Fitting a minibinder to a DoxX family protein

How does a small protein grip a surface that is mostly oily, yet studded with positive charge? The target, a DoxX family protein from Corynebacterium, presents helices in which valines, leucines and aromatic rings lie among several arginines. Nonpolar surfaces must fit closely to exclude water, while charged groups need either water or polar partners, and a binder has to accommodate both.

All structures here are computed models, and every binding outcome is a prediction drawn from them, not a measurement.

Target sequence: MTTSTDTVRTAVWASVFGGAGVLHFAVRPFYDTLVPEQLPGEAKYWTWGSGVLEFALAAAIANPGTRKKAARPAAAFLLGVLPGNVKMALDWQKDDRKSPALKAGGWARVALQFPMIASVLRVGQADHH

Starting binder, 63 residues: SEELEKELKKFFKDWFKDLGKVLGKVIKNADEPSNNDEKFFSAQMIVERGPFILIEYDILASQ

The two are predicted to dock like this:
């Protein structure tokens, strides 16, 4: 049994995508507000579709046969949802009812997307040759 | 690695517990989404707890 850095990354990222998939259905109204207005169609379809995609990424990461192949699609997904995080931060910045701490948290989350992308690209890469 | 496995089990035990509590609060207050924004964000941050730890280790290892 390999309780290596790859094992930890795999467990963490599978849980992230699986958990995010659950949240997209459980708290859909929140995620609907993150969908950029420029996108065609109703926000709920984007939220549901991305939730399904997150479940697929979780399964691919959890499967040893697909894990290495899932890293780039997972990174692409994280990059692709960045506009939604920016929209959230901008919306919160304009909302006088949001606390300064929450506004700062929104922008911190946008900034942390980049290290998260770098982190997920390491999934399945524990064999260093 | 036995210590790592034990820490991993504890991490996910706490992860599921904390996530369940926040989702329970969201369900109780499902009437008005705008009143739940902070709770929704908290749920997302709990889900992403693990990557923050990985990012910290990766940064320290690169120094």

Each mutant is compared with the parent sequence, meaning the best design up to that point. Swaps are always in the binder.

Phe40, on the binder's third helix, rests against target Val27 and Phe30. Does F40A compromise binding? It doesn't; it is predicted to strengthen it, and the swap enters the parent sequence. Ala40 still reaches both residues, and binder Asp37 now meets target Phe30 too. The ring may have been more bulk than this spot needs.

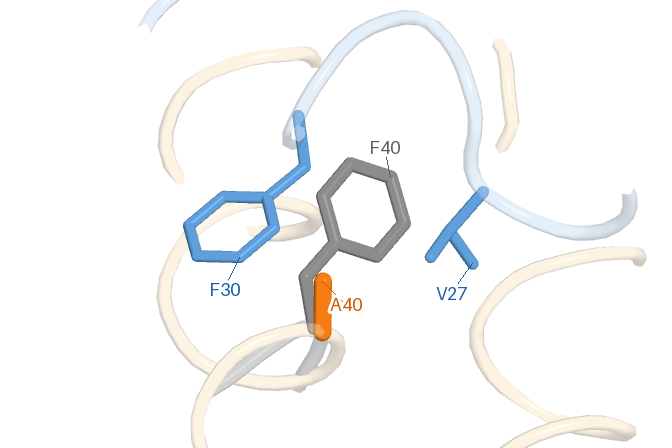
F40A beside target Val27 and Phe30, with the old side chain in gray, the new one in orange and target residues in blue. Throughout, dashed lines are the polar contacts of just the one model drawn; the text follows the consensus of the predictions, so the two can differ.

Binder Phe52 lies against target Leu112, and binder Leu54 against target Arg9 and Val12. Is F52S with L54W enhancing, neutral or detrimental? Detrimental, by prediction, so the parent stays. Ser52 only grazes Leu112, while Trp54 keeps Arg9 but trades Val12 for target Thr5 and Val8. Lost nonpolar cover or an oversized ring could each be responsible.

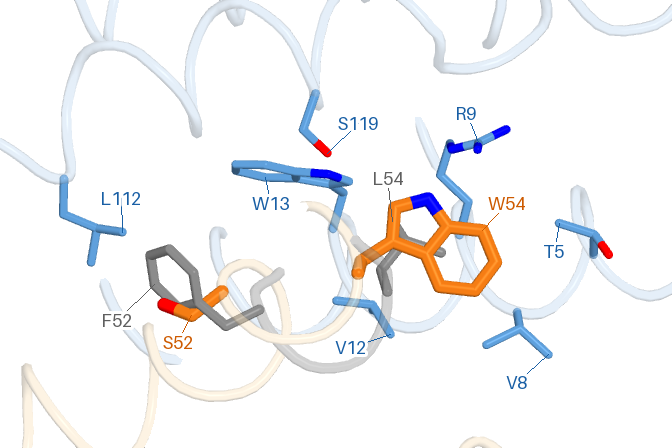
F52S and L54W, with target Thr5, Val8, Arg9, Val12 and Leu112.

In the middle of the third helix, Val47 meets target Val16, Gly19 and Leu23, and Pro51 meets target Val12, Trp13 and Val16. How would V47Y with P51V change the interaction? It would be expected to weaken it greatly, and neither swap is kept. The mutant cannot be placed reliably on the target, so its contacts are unknown. Crowding between close helices is plausible, though neither swap can be singled out.

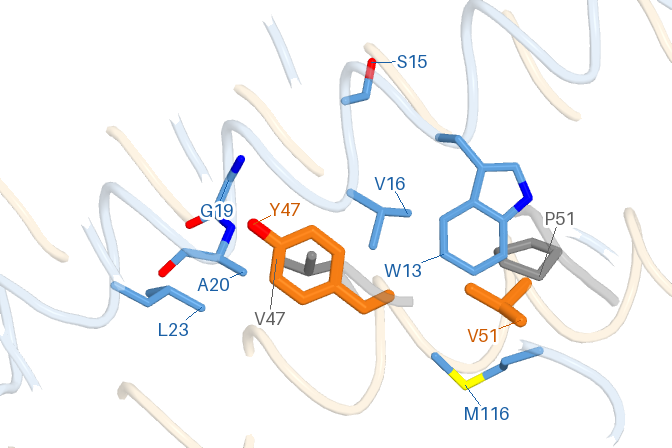
V47Y and P51V, with target Trp13, Val16, Gly19 and Leu23.

Binder Gln44 forms a hydrogen bond with target Tyr31. Does Q44F compromise binding? Yes, predicted binding suffers, and glutamine stays. Phe44 presses against target Phe30, Tyr31 and Arg109, but its ring cannot supply that hydrogen bond. The added packing apparently does not repay the loss of a polar partner.

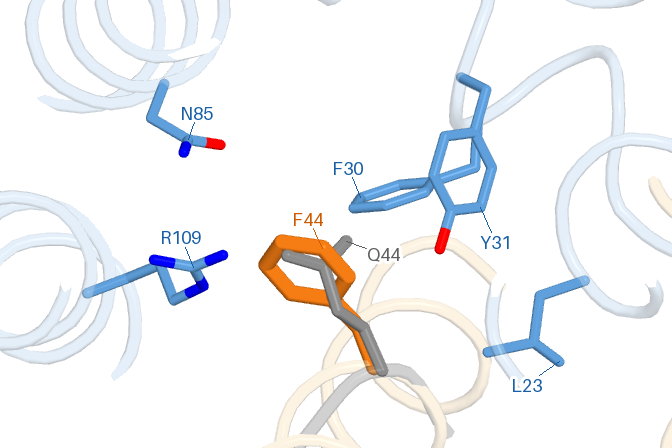
Q44F, with target Phe30, Tyr31 and Arg109.

Binder Phe52, the neighbor of target Leu112, gains a hydroxyl in F52Y. Is that enhancing, neutral or detrimental? Neutral in the model, leaving the parent unchanged. Tyr52 keeps Leu112 and also reaches target Met116, which suggests that either aromatic ring can cover this patch.

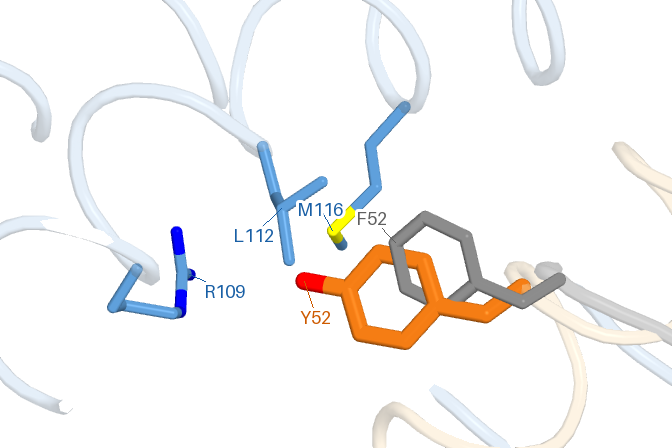
F52Y, with target Arg109, Leu112 and Met116.

Binder Leu54 touches target Arg9 and Val12, and one turn along, Asp58 forms salt bridges with target Arg9 and Arg122. How would L54A with D58N change the interaction? It would sharply weaken predicted binding, and the mutant is dropped. No dependable bound arrangement emerges. Shrinking a nonpolar side chain and neutralizing an acid between two arginines could both be costly, but their shares cannot be separated.

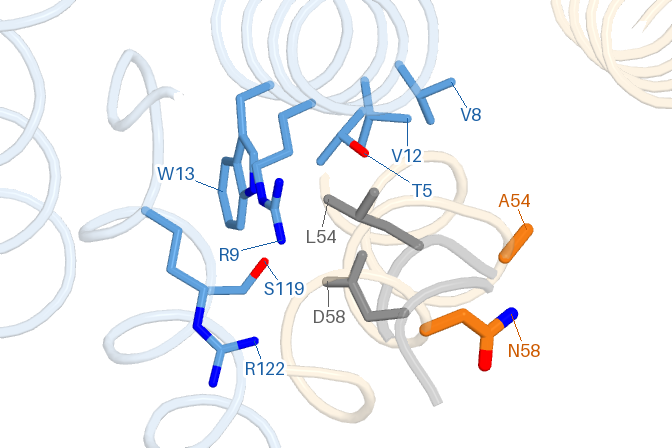
L54A and D58N laid onto the earlier design's pose, with target Arg9, Val12 and Arg122.

Phe12, on the binder's first helix, contacts target Ala11 and Ser15, while Leu54 sits by target Arg9 and Val12. Does F12Y with L54Y compromise binding? Yes, modeled binding is weaker, so the parent stands. Tyr12 lies against target Val8. Tyr54 contacts target Thr5, Val8 and Arg9, hydrogen bonding to Arg9 and the Thr5 backbone. These new bonds may not offset the disturbed packing, which includes binder Val47 parting from target Leu23.

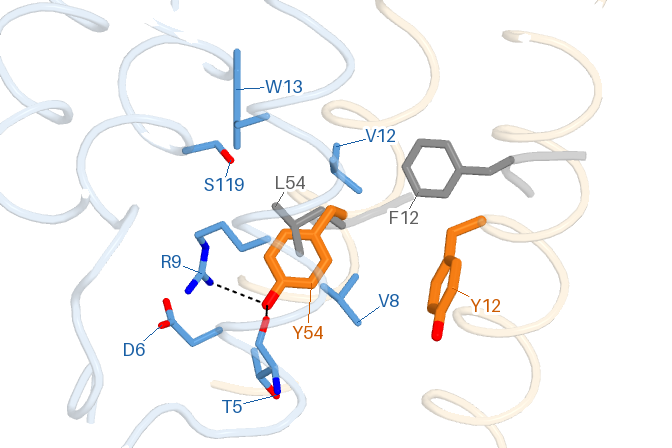
F12Y and L54Y, with target Thr5, Val8, Arg9 and Val12.

Binder Leu19 just brushes target Leu23, and binder Asp37 leans on target Phe30. Is L19G with D37K enhancing, neutral or detrimental? The computed effect is detrimental, and both are discarded. Gly19 makes no lasting contact, while Lys37 touches target Phe30 and Thr33. Glycine may loosen the first helix, or the reversed charge may sit poorly near target Lys98.

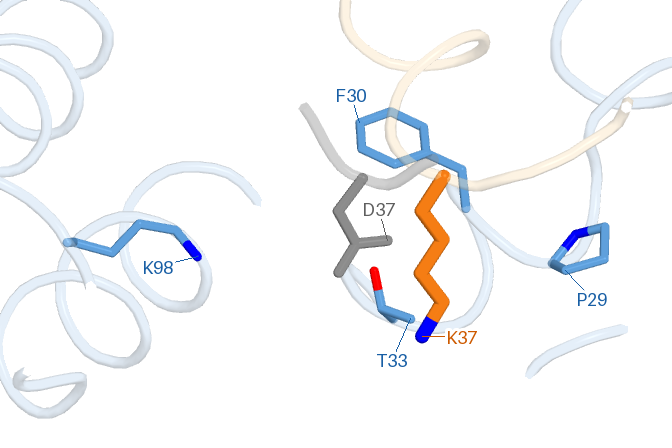
D37K, with target Pro29, Phe30, Thr33 and Lys98.

How would L54E alone change the interaction, replacing the leucine that lies against target Arg9 and Val12? It would weaken it, according to the prediction, so leucine remains. Glu54 finds no steady partner, despite the arginine that might attract it, and the binder shifts on the target. This position seems to depend on nonpolar packing more than on complementary charge.

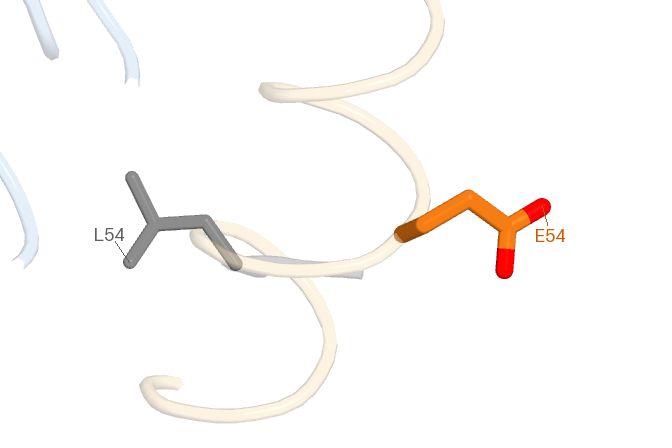
L54E, with the old binder laid onto the new pose and no target residue near enough to draw.

Binder Pro51 sits within the third helix, against target Val12, Trp13 and Val16. Does P51A compromise binding? No, predicted binding improves, and Ala51 joins the parent sequence. Of those three partners it retains only Trp13, while binder Phe12 moves onto target Val8 and Val12. Proline lacks the backbone NH that a regular helix uses, so alanine probably steadies the helix while staying small.

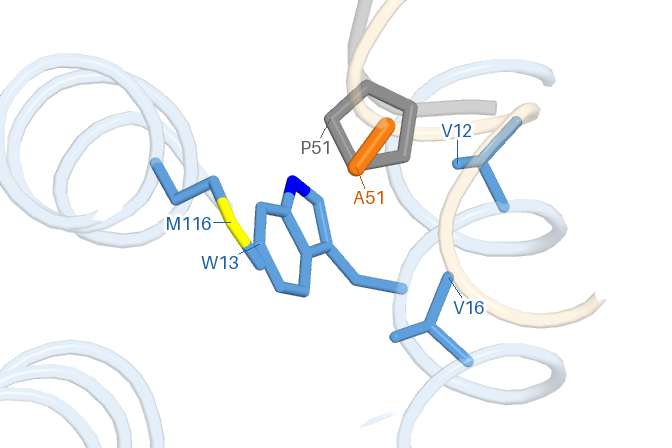
P51A, with target Val12, Trp13, Val16 and Met116.

Binder Phe16 touches target Ala11, whereas Pro33, in the second helix, has no consistent target contact. Is F16Y with P33Y enhancing, neutral or detrimental? Enhancing, by prediction, and both are carried forward. Tyr16 hydrogen bonds to the backbone of target Ala11 and Val12. Tyr33 only skims target Val27, but nearby binder Ser34 and Asp37 gain contact with target Pro29 and Lys98, respectively. The benefit could come from either region, or both.

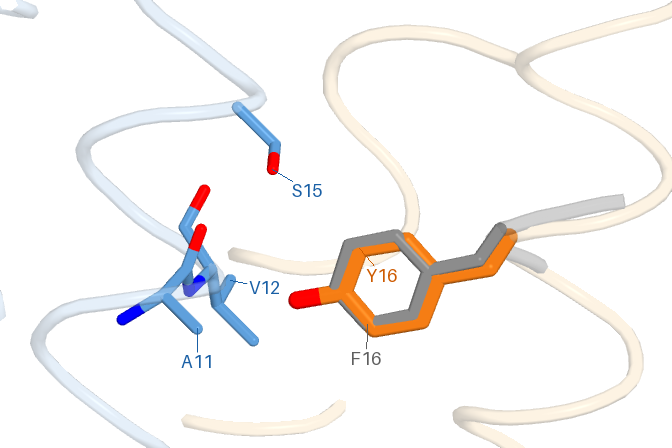
F16Y, with target Ala11, Val12 and Ser15.

Binder Phe12 now rests on target Val8 and Val12. How would F12V change the interaction? It would be expected to strengthen it, and this mutant becomes the parent. The valine keeps both partners, binder Leu8 reaches target Val8, and binder Glu5 gains hydrogen bonds to target Ser4 and the Thr5 backbone. A smaller side chain may let the first helix settle more snugly.

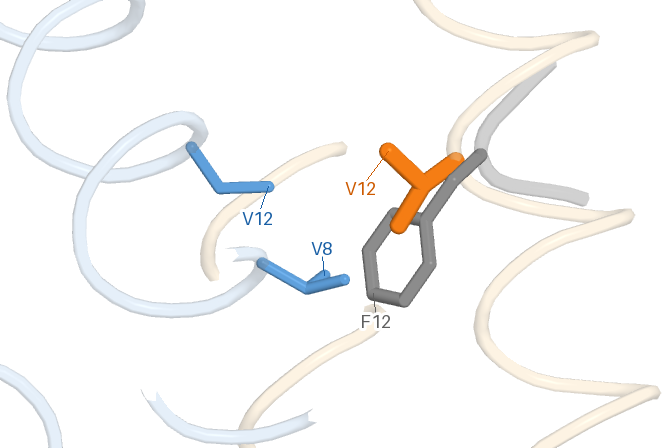
F12V, with target Val8 and Val12.

Binder Glu5 hydrogen bonds with target Ser4 and Thr5. Does E5N compromise binding? No, predicted binding is intact, though without a gain the parent keeps glutamate. Asn5 scarcely reaches Thr5, and the hydrogen bonds are gone. They probably contribute little, perhaps because water can satisfy these groups about as well.

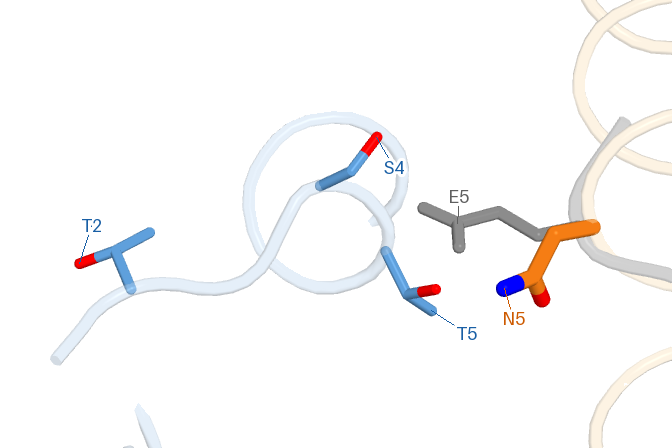
E5N, with target Thr2, Ser4 and Thr5.

Binder Tyr16 lies against target Ser15, hydrogen bonding to it and to the Ala11 backbone. Is Y16L enhancing, neutral or detrimental? Neutral as modeled, so tyrosine stays. Leu16 makes only glancing contact with Ser15, which binder Leu19 now touches. The tyrosine's hydrogen bonds appear dispensable, a reason for caution in crediting them with the earlier gain from F16Y and P33Y.

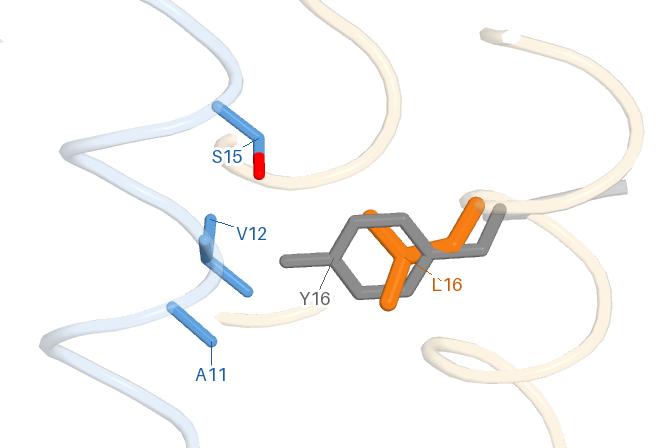
Y16L, with target Ala11, Val12 and Ser15.

In the current parent, Phe52 covers both target Leu112 and Met116. How would F52Y change the interaction in this setting? It likely wouldn't: predicted binding is about the same, and the swap is not adopted. Tyr52 holds both contacts, again suggesting that the hydroxyl matters little.

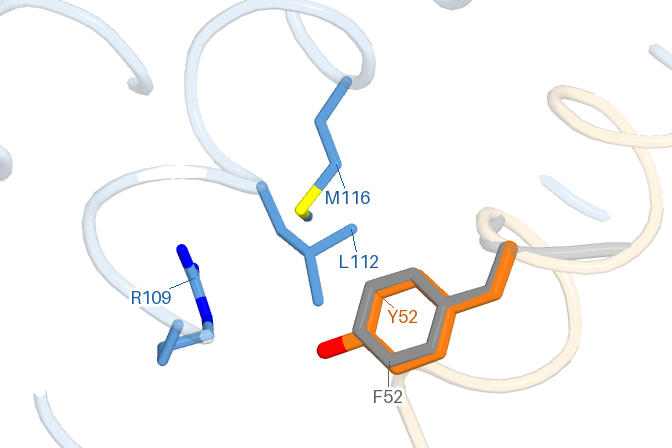
F52Y in the updated parent, with target Arg109, Leu112 and Met116.

Tyr57, toward the end of the binder's third helix, touches target Thr5. Does Y57R compromise binding? No, computed binding holds about level, and the parent is unchanged. Arg57 keeps the Thr5 contact while bringing positive charge close to target Arg9 and Arg122. The contacts do not explain why this carries no evident penalty.

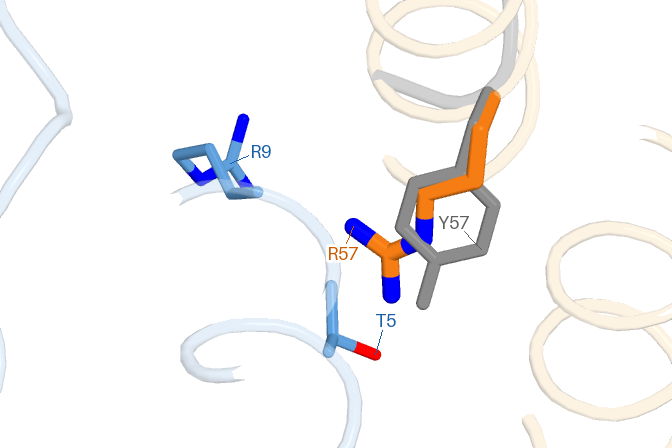
Y57R, with target Thr5 and Arg9.

Binder Leu8 meets target Val8. Is L8F enhancing, neutral or detrimental? The prediction is neutral, and leucine is retained. Phe8 touches the same valine, while binder Glu5 and Lys9 lose hydrogen bonds and Lys9 finds a new one to the backbone of target Thr3. This end of the interface seems able to adjust around a larger side chain.

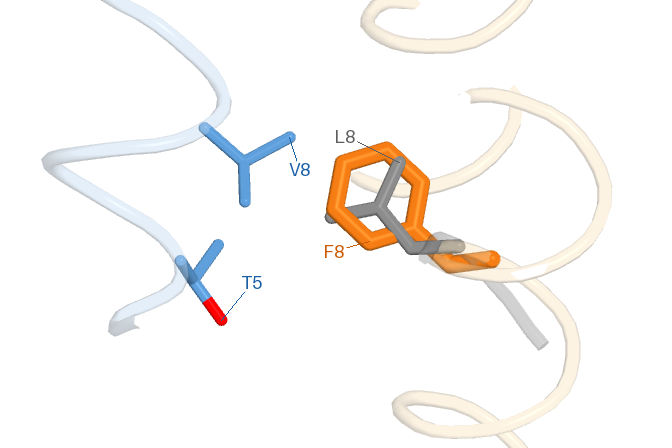
L8F, with target Thr5 and Val8.

Binder Gly50, in the third helix, is in faint contact with target Val12 and Val16. How would G50F change the interaction? It would severely weaken modeled binding, so glycine stays. Phe50 presses on target Val12, while binder Val12 loses target Val8 and binder Glu5 loses hydrogen bonds. The ring probably acts as a wedge where the absence of a side chain allows a close approach.

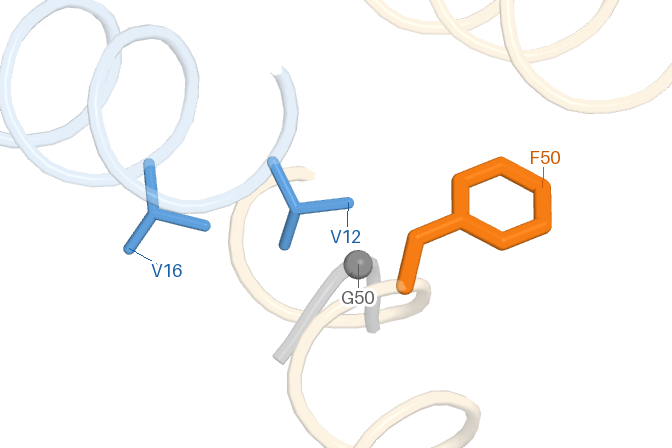
G50F, with target Val12 and Val16.

Binder Leu54 now nestles among target Arg9, Val12 and Trp13. Does L54V compromise binding? No, it is predicted to remain much the same, and the parent keeps leucine. Val54 gives up Trp13 but holds Arg9 and Val12. A somewhat smaller aliphatic side chain apparently preserves the packing that counts.

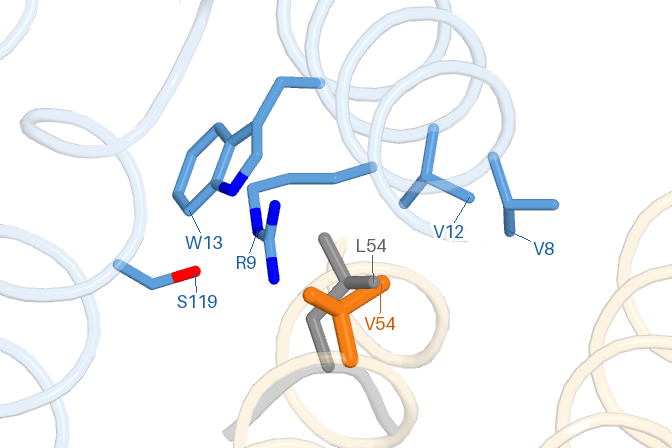
L54V, with target Arg9, Val12 and Trp13.

Which design comes out best overall? The one carrying F12V, F16Y, P33Y, F40A and P51A. It is predicted to bind far better than the start, and its interface is modeled with confidence.

Its sequence: SEELEKELKKFVKDWYKDLGKVLGKVIKNADEYSNNDEKAFSAQMIVERGAFILIEYDILASQ

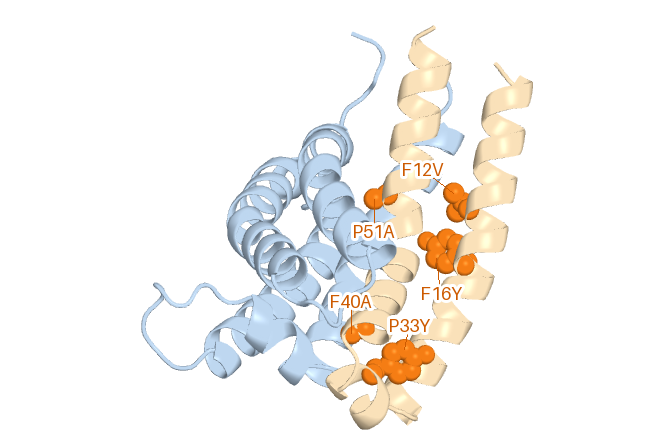
The whole final complex, with the target in pale blue, the binder in pale orange and side chains that differ from the start as orange spheres.

What, then, does this target want from a binder? The predictions favor a third helix that lies close to the target, with small side chains along the approach: alanine at binder position 40 by target Phe30, glycine at 50 by target Val12 and Val16, and alanine at 51 by target Trp13. They also favor compact valine at 12 on the first helix, leucine or valine at 54, and a hydrogen-bonding glutamine at 44 for target Tyr31. Position 52 accepts phenylalanine or tyrosine, and the tyrosines at 16 and 33 are supported only as a pair.

The modeled interface also rests on binder Val47 against the target's nonpolar helix face and Asp58 between target Arg9 and Arg122, though each is changed only alongside another swap. Binder Phe41 lies against target Met88 and Trp92, and binder Glu48 pairs with target Arg109, but no mutant tests either. Binder positions 5, 8, 16 and 57 each tolerate a substitution.

The predictions disfavor phenylalanine at 44, glutamate at 54 and, most strongly among single swaps, a large ring at 50. Paired swaps add less certain warnings against enlarging 47 and 51, shrinking 52, placing aromatics or alanine at 54, putting glycine at 19, and giving up the acids at 37 and 58. Overall, they favor a close nonpolar fit over added bulk, with polar partners kept for the target's Tyr31 and its arginines.